# Designing a minibinder against a DUF2960 domain-containing protein

The target was a DUF2960 domain-containing protein from Vibrionaceae.

Target sequence: MSRTIIYTYKNEEKTLTFSYSQYHTIHEAVAAAEGIDLRQYLKMEQQVEAVSSGSKAVRDFRDSHFRKLGFGKITLAKKENRGIGEK

Starting binder: QSPAERRRWIRQGRNWMRELIRLKRREGPLSRRERRRIRRAIRNYFRSQGLSDRAADRMARRLMAQ

The predicted pose of the binder on its target:
Amino acid sequence: MSRTIIYTYKNEEKTLTFSYSQYHTIHEAVAAAEGIDLRQYLKMEQQVEAVSSGSKAVRDFRDSHFRKLGFGKITLAKKENRGIGEK
Amino acid sequence: QSPAERRRWIRQGRNWMRELIRLKRREGPLSRRERRRIRRAIRNYFRSQGLSDRAADRMARRLMAQ
């Protein structure tokens, strides 16, 4: 099932349709859409997350890193009404 | 992956770890257990990037001493 991400990259608002079967996080999805290789960053982040999971420091670091890459806000759009299939 | 690419990623990883440790310390003092676990995570990461046991351990000690 696909979802829609609304994000800003280099001051331009964009949307992206993705599936959680392709990407574990919206951050991974938008990085891939912009051609940014996260493999080395994720190796580092995953090591620290394993011993400090759920910490504000990891979230703040990720936000700061993505901002340096050129991203602004990255949000998941709300799902449409369950009755949308009536179209 | 070339030796130059590996050196660049090692340097970048060091910079990332320094900033992350600084942010973590803003949450409060690290317990002895937390310091040990973070040191191990740093060692494991740099070992995976090609550093020797001694070099990875030295890197981890330096980063935690800041």

Every structure and every effect on binding described here was computed, not measured.

Candidate 1. M17F was flagged as probably indistinguishable in binding from its parent, the best design so far and at this point the starting sequence. The methionine in the binder's first helix lay against the target's M44 and V48, and phenylalanine met the same pair, while binder N44 gained a hydrogen bond to target Q47. This greasy patch apparently accepted either a flexible chain or an aromatic ring. The parent kept M17.

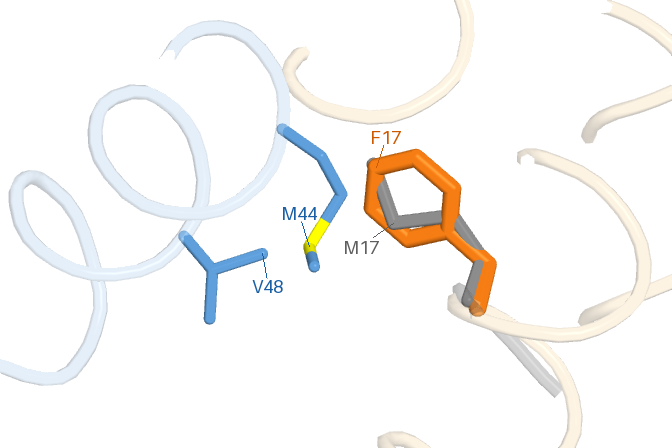
M17F beside target M44 and V48, with the old side chain in gray, the new one in orange and the target's residues in blue. Throughout, dashed lines are the polar contacts of just the one model drawn; the text goes by what most predictions agree on, which may be fewer bonds.

Candidate 2. Bearing W16E, the binder was predicted to hold the target less strongly than the parent did. The tryptophan in the first helix had spread across target Q40, Y41, M44, F61 and H65. Glutamate still touched M44 and F61, hydrogen-bonded to H65 and formed a salt bridge with target K68, but it let go of Q40 and Y41. Binder M17 also lost target V48, and binder E19 lost target F61. The new polar bonds seemed a poor trade for the broad surface of the ring, and W16 stayed.

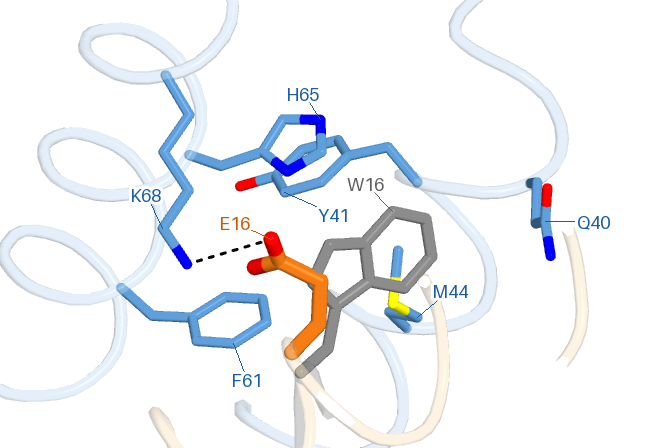
W16E among target Q40, Y41, M44, F61, H65 and K68.

Candidate 3. Think of K24R as a neutral substitution for predicted binding. Lysine and arginine both rested against target A57 from the binder's first helix, and E27 in the adjoining binder loop added a contact with target K56. Exchanging one long, positively charged side chain for another presumably offered the target little that was new. The parent was unchanged.

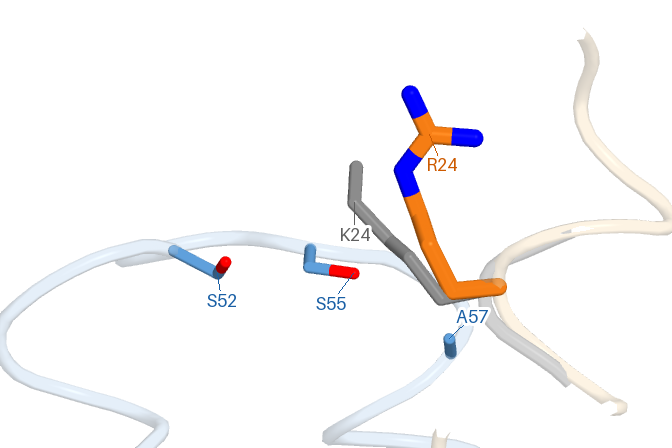
K24R with target S52, S55 and A57.

Candidate 4. When A41S was introduced, the computed verdict for binding was severe impairment. Alanine, in the binder's second helix, had sat against target V51, whereas serine hydrogen-bonded to target Q47 instead. Contacts shifted along the first helix too: binder M17 traded target V48 for Q47, binder L20 traded target F61 for V51, and binder K24 left target A57. The added hydroxyl may have pulled the whole interface into a poorer fit. A41 was retained.

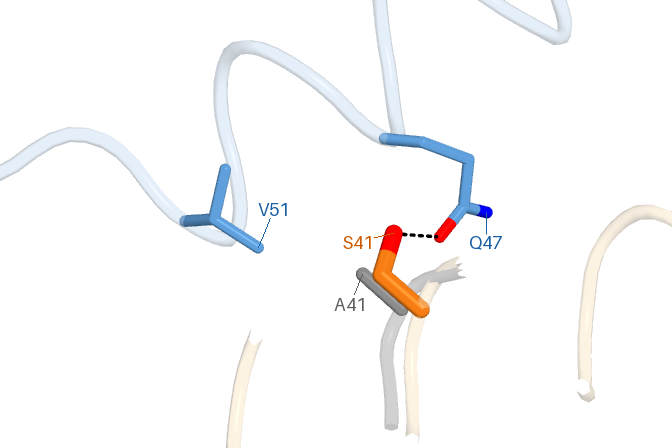
A41S with target Q47 and V51.

Candidate 5. A41H was flagged as probably looser than the parent. Histidine kept alanine's contact with target V51, reached target A50 and hydrogen-bonded to target Q47. Binder K24, E27 and I38 gained contacts as well, so the contacts alone did not explain the decline. Since serine had also fared badly, one reading was that this position preferred a small, nonpolar side chain. The substitution was dropped.

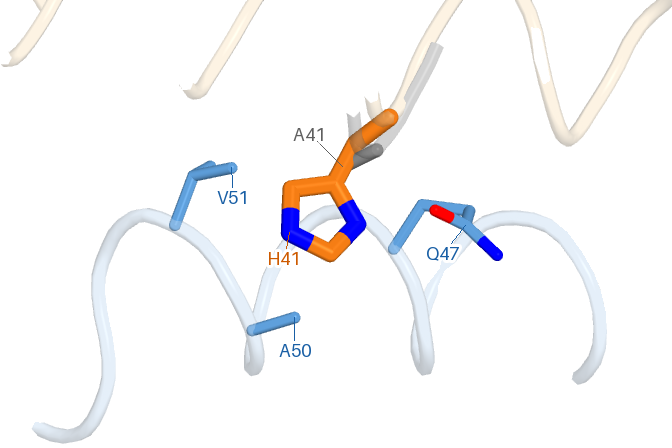
A41H with target Q47, A50 and V51.

Candidate 6. Bearing M17E, the binder was expected to bind far less strongly than the parent. Methionine had nestled against target M44 and V48, but with glutamate the binder could not be placed reliably on the target. Burying a charge against nonpolar side chains strips away its water without supplying a partner, which was a likely cause. The parent stood.

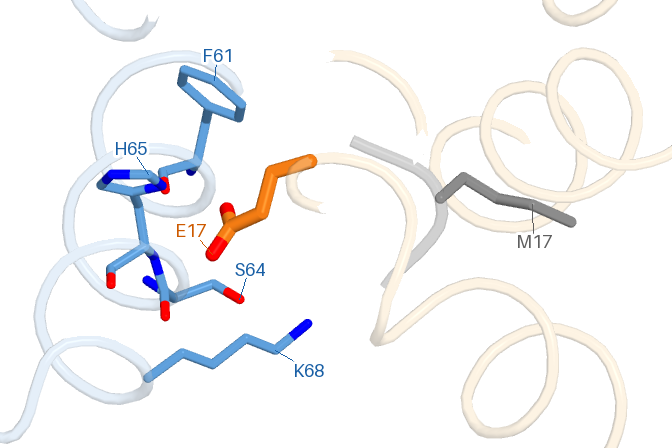
M17E, with the old binder laid onto the new pose and target F61, S64, H65 and K68 drawn.

Candidate 7. I38R amounted to a large downgrade in predicted binding. The isoleucine, in the binder's second helix, had no consistent contact with the target, yet arginine left the arrangement of the complex uncertain. No lost contact at this position could account for that. Isoleucine may have helped hold the binder's own helices together, a job poorly suited to a charged side chain, and it remained in the parent.

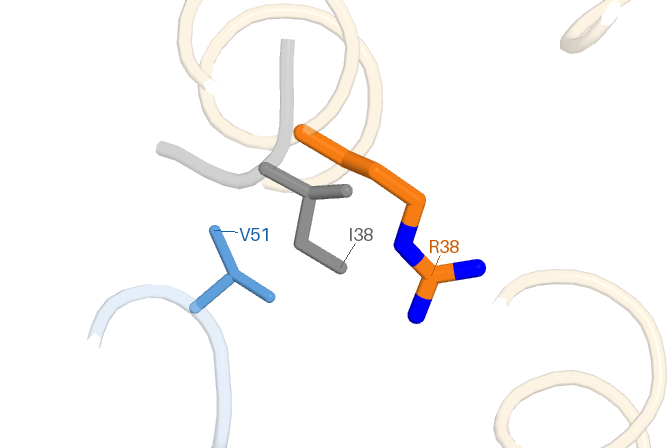
I38R with target V51.

Candidate 8. With Y45R introduced, the modelled verdict was weaker binding. From the binder's second helix, tyrosine had lain along target K43, M44 and Q47. Arginine kept only M44 of these and made a hydrogen bond to target Q40. A flat ring probably covered this stretch of target helix better, and a positive charge may have been unwelcome near target K43. Y45 was kept.

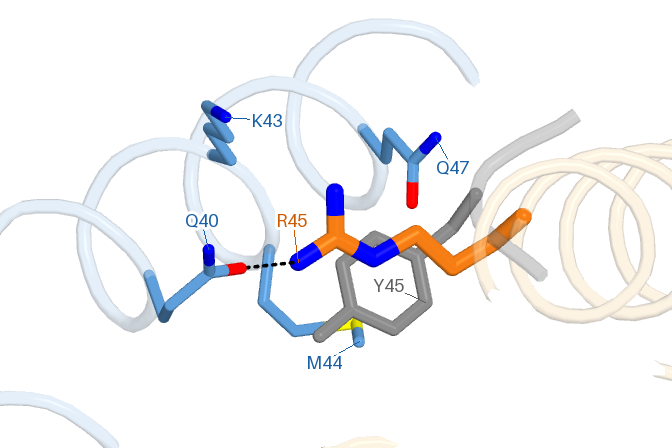
Y45R with target Q40, K43, M44 and Q47.

Candidate 9. M17K came out as probably much looser than the parent. Where methionine had touched target M44 and V48, lysine gave no trustworthy binding geometry. Both signs of charge had now failed at a position that tolerated phenylalanine, which suggested that the requirement was a hydrophobic side chain. Methionine again stayed.

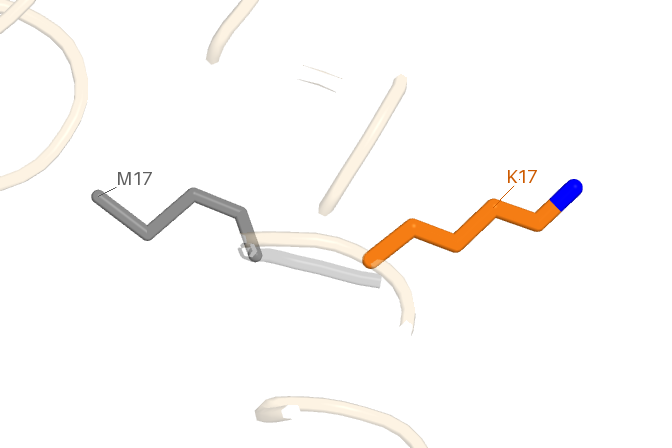
M17K, with the old binder laid onto the new pose and no target residue near enough to draw.

Candidate 10. Bearing R37A, the binder was predicted to bind with about the same strength as the parent. Alanine preserved the contact that arginine had made from the second helix to target V51, and binder N44 picked up a hydrogen bond to target Q47. Arginine's length and charge therefore looked dispensable here. With no clear gain, the substitution was not carried forward.

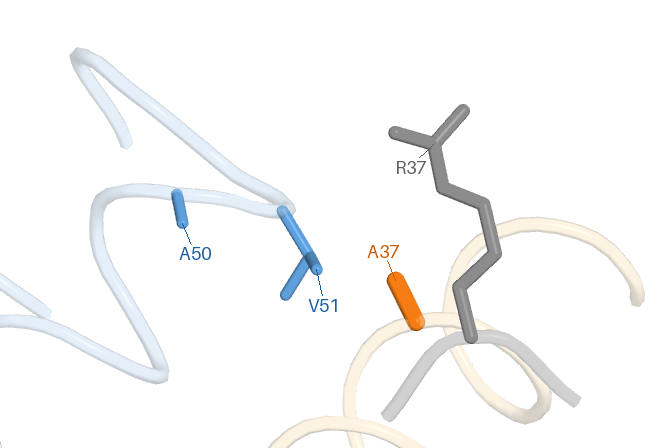
R37A with target A50 and V51.

Candidate 11. Think of W9N as an upgrade to predicted binding. Tryptophan, early in the binder's first helix, had touched only target Q40, and asparagine did the same, so the contacts left the gain unexplained. Possibly a small polar side chain suited a spot beside glutamine better than a bulky ring with little to cover. This candidate became the parent.

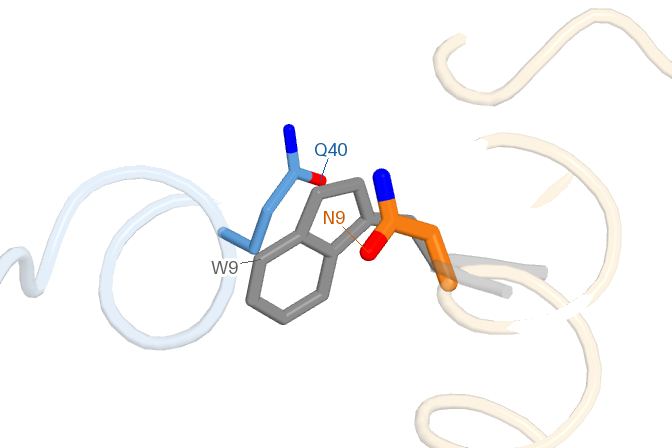
W9N with target Q40.

Candidate 12. When K24F was added to the new parent, the computed verdict for binding was improvement. Lysine had touched just target A57, while phenylalanine also reached target V48 and S52. Binder E27 lost its hydrogen bond to the backbone of target A57, but the wider nonpolar contact apparently outweighed that. Arginine had made no real difference here, which pointed to the ring's shape and greasiness more than size alone. The parent now carried both W9N and K24F.

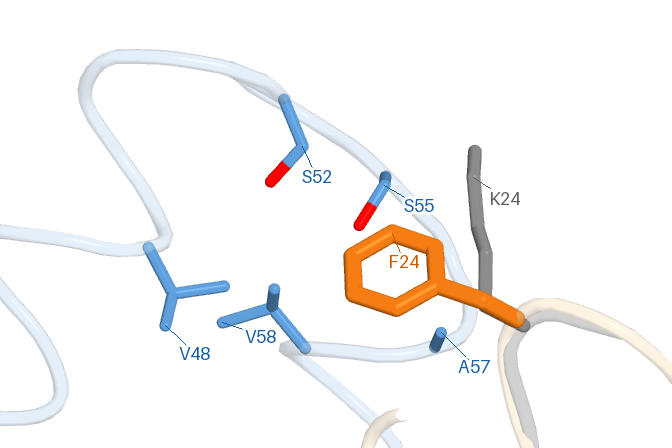
K24F with target V48, S52, S55, A57 and V58.

Candidate 13. W16M was flagged as probably far looser than the parent. Methionine retained target Y41, M44, F61 and H65 but lost Q40. Despite some new contacts from binder E19 and F24, binder M17 slipped off target V48, and binder L20 off target M44 and V58. Taken with W16E, this implied that being hydrophobic was not enough, and that tryptophan's broad, rigid ring helped keep its neighbours seated. W16 was retained.

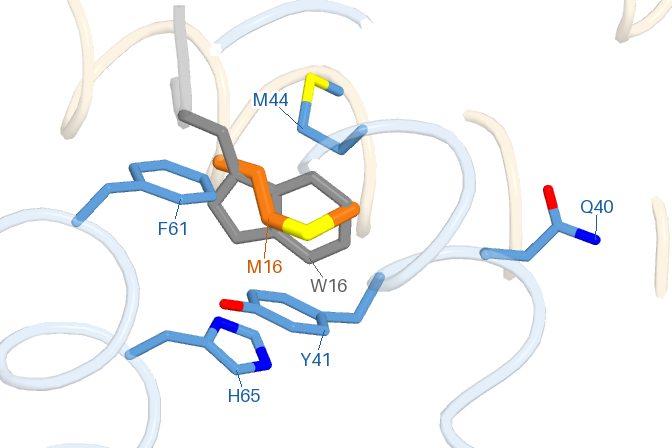
W16M with target Q40, Y41, M44, F61 and H65.

Candidate 14. Bearing F24L, the binder was modelled as binding less strongly than the parent. Leucine kept target A57 but fell short of V48 and S52, and binder L20 lost target M44. The hydrogen bond from binder E27 to the backbone of target A57 returned without making up the difference. Of the side chains tried at position 24, phenylalanine seemed best shaped to span this surface, and it stayed.

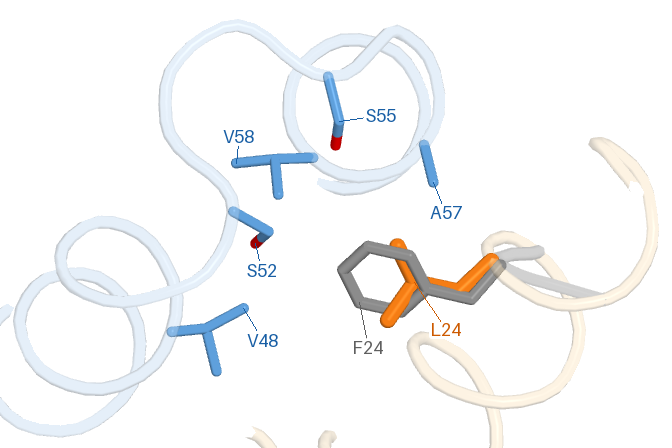
F24L with target V48, S52, S55, A57 and V58.

Candidate 15. L20M amounted to a steep downgrade in expected binding. In the binder's first helix, leucine had fitted against target M44, V58 and F61, and methionine exchanged V58 for V48. Among the surrounding shifts, binder F24 moved from target V48 to V51, and binder L23 lost target A57. Both side chains are hydrophobic and similar in size, so leucine's branched shape was probably what mattered. The parent kept L20.

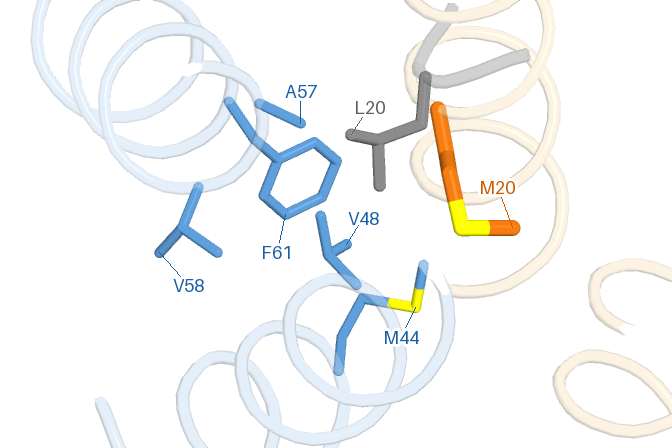
L20M with target M44, V48, A57, V58 and F61.

Candidate 16. When M17E was introduced again, now alongside N9 and F24, the predicted verdict was a major loss of binding. Methionine had still been resting on target M44 and V48, and glutamate once more left the binder without a dependable placement. The gains elsewhere apparently could not pay for a charge on this patch, and the substitution was discarded.

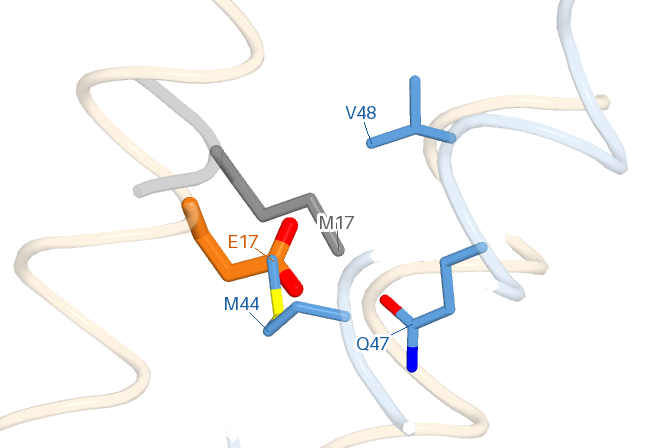
M17E with target M44, Q47 and V48.

The best design overall was candidate 12, which carried W9N and K24F. Its predicted binding was far better than that of the starting binder, and its interface was modelled with confidence.

Final binder: QSPAERRRNIRQGRNWMRELIRLFRREGPLSRRERRRIRRAIRNYFRSQGLSDRAADRMARRLMAQ

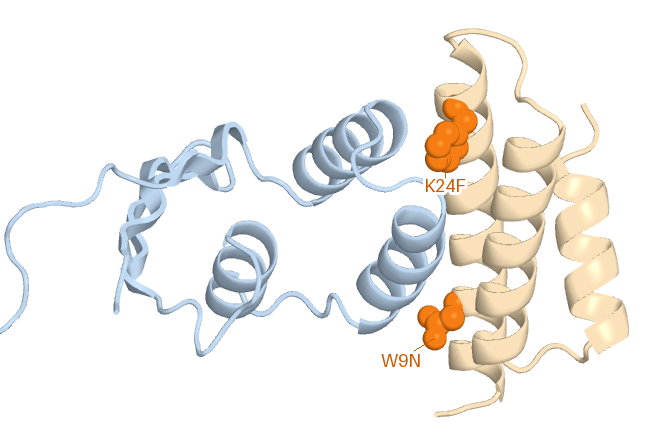
The whole final complex, with the target in pale blue, the binder in pale orange and the side chains changed by W9N and K24F as orange spheres.

The predictions favored a binder whose first helix laid well-fitted hydrophobic side chains across target M44, V48, A57, V58 and F61. On the binder, that meant a broad tryptophan at 16, a nonpolar methionine or phenylalanine at 17, a branched leucine at 20 and a phenylalanine at 24. Binder L23 also lay on this surface but was never varied. The second helix did best with a small alanine at 41 and a tyrosine at 45. Binder position 9 preferred asparagine to tryptophan, while position 37 accepted either arginine or alanine.

The changes to avoid, by the same predictions, were a charge of either sign at binder position 17, polar side chains at 41, and arginine at 45 or at 38, even though I38 had no steady hold on the target. Swapping one hydrophobic residue for another was also costly at 16, 20 and 24. New hydrogen bonds repeatedly failed to rescue a candidate, so for this target the modelled advantage appeared to lie in nonpolar side chains of matching shape.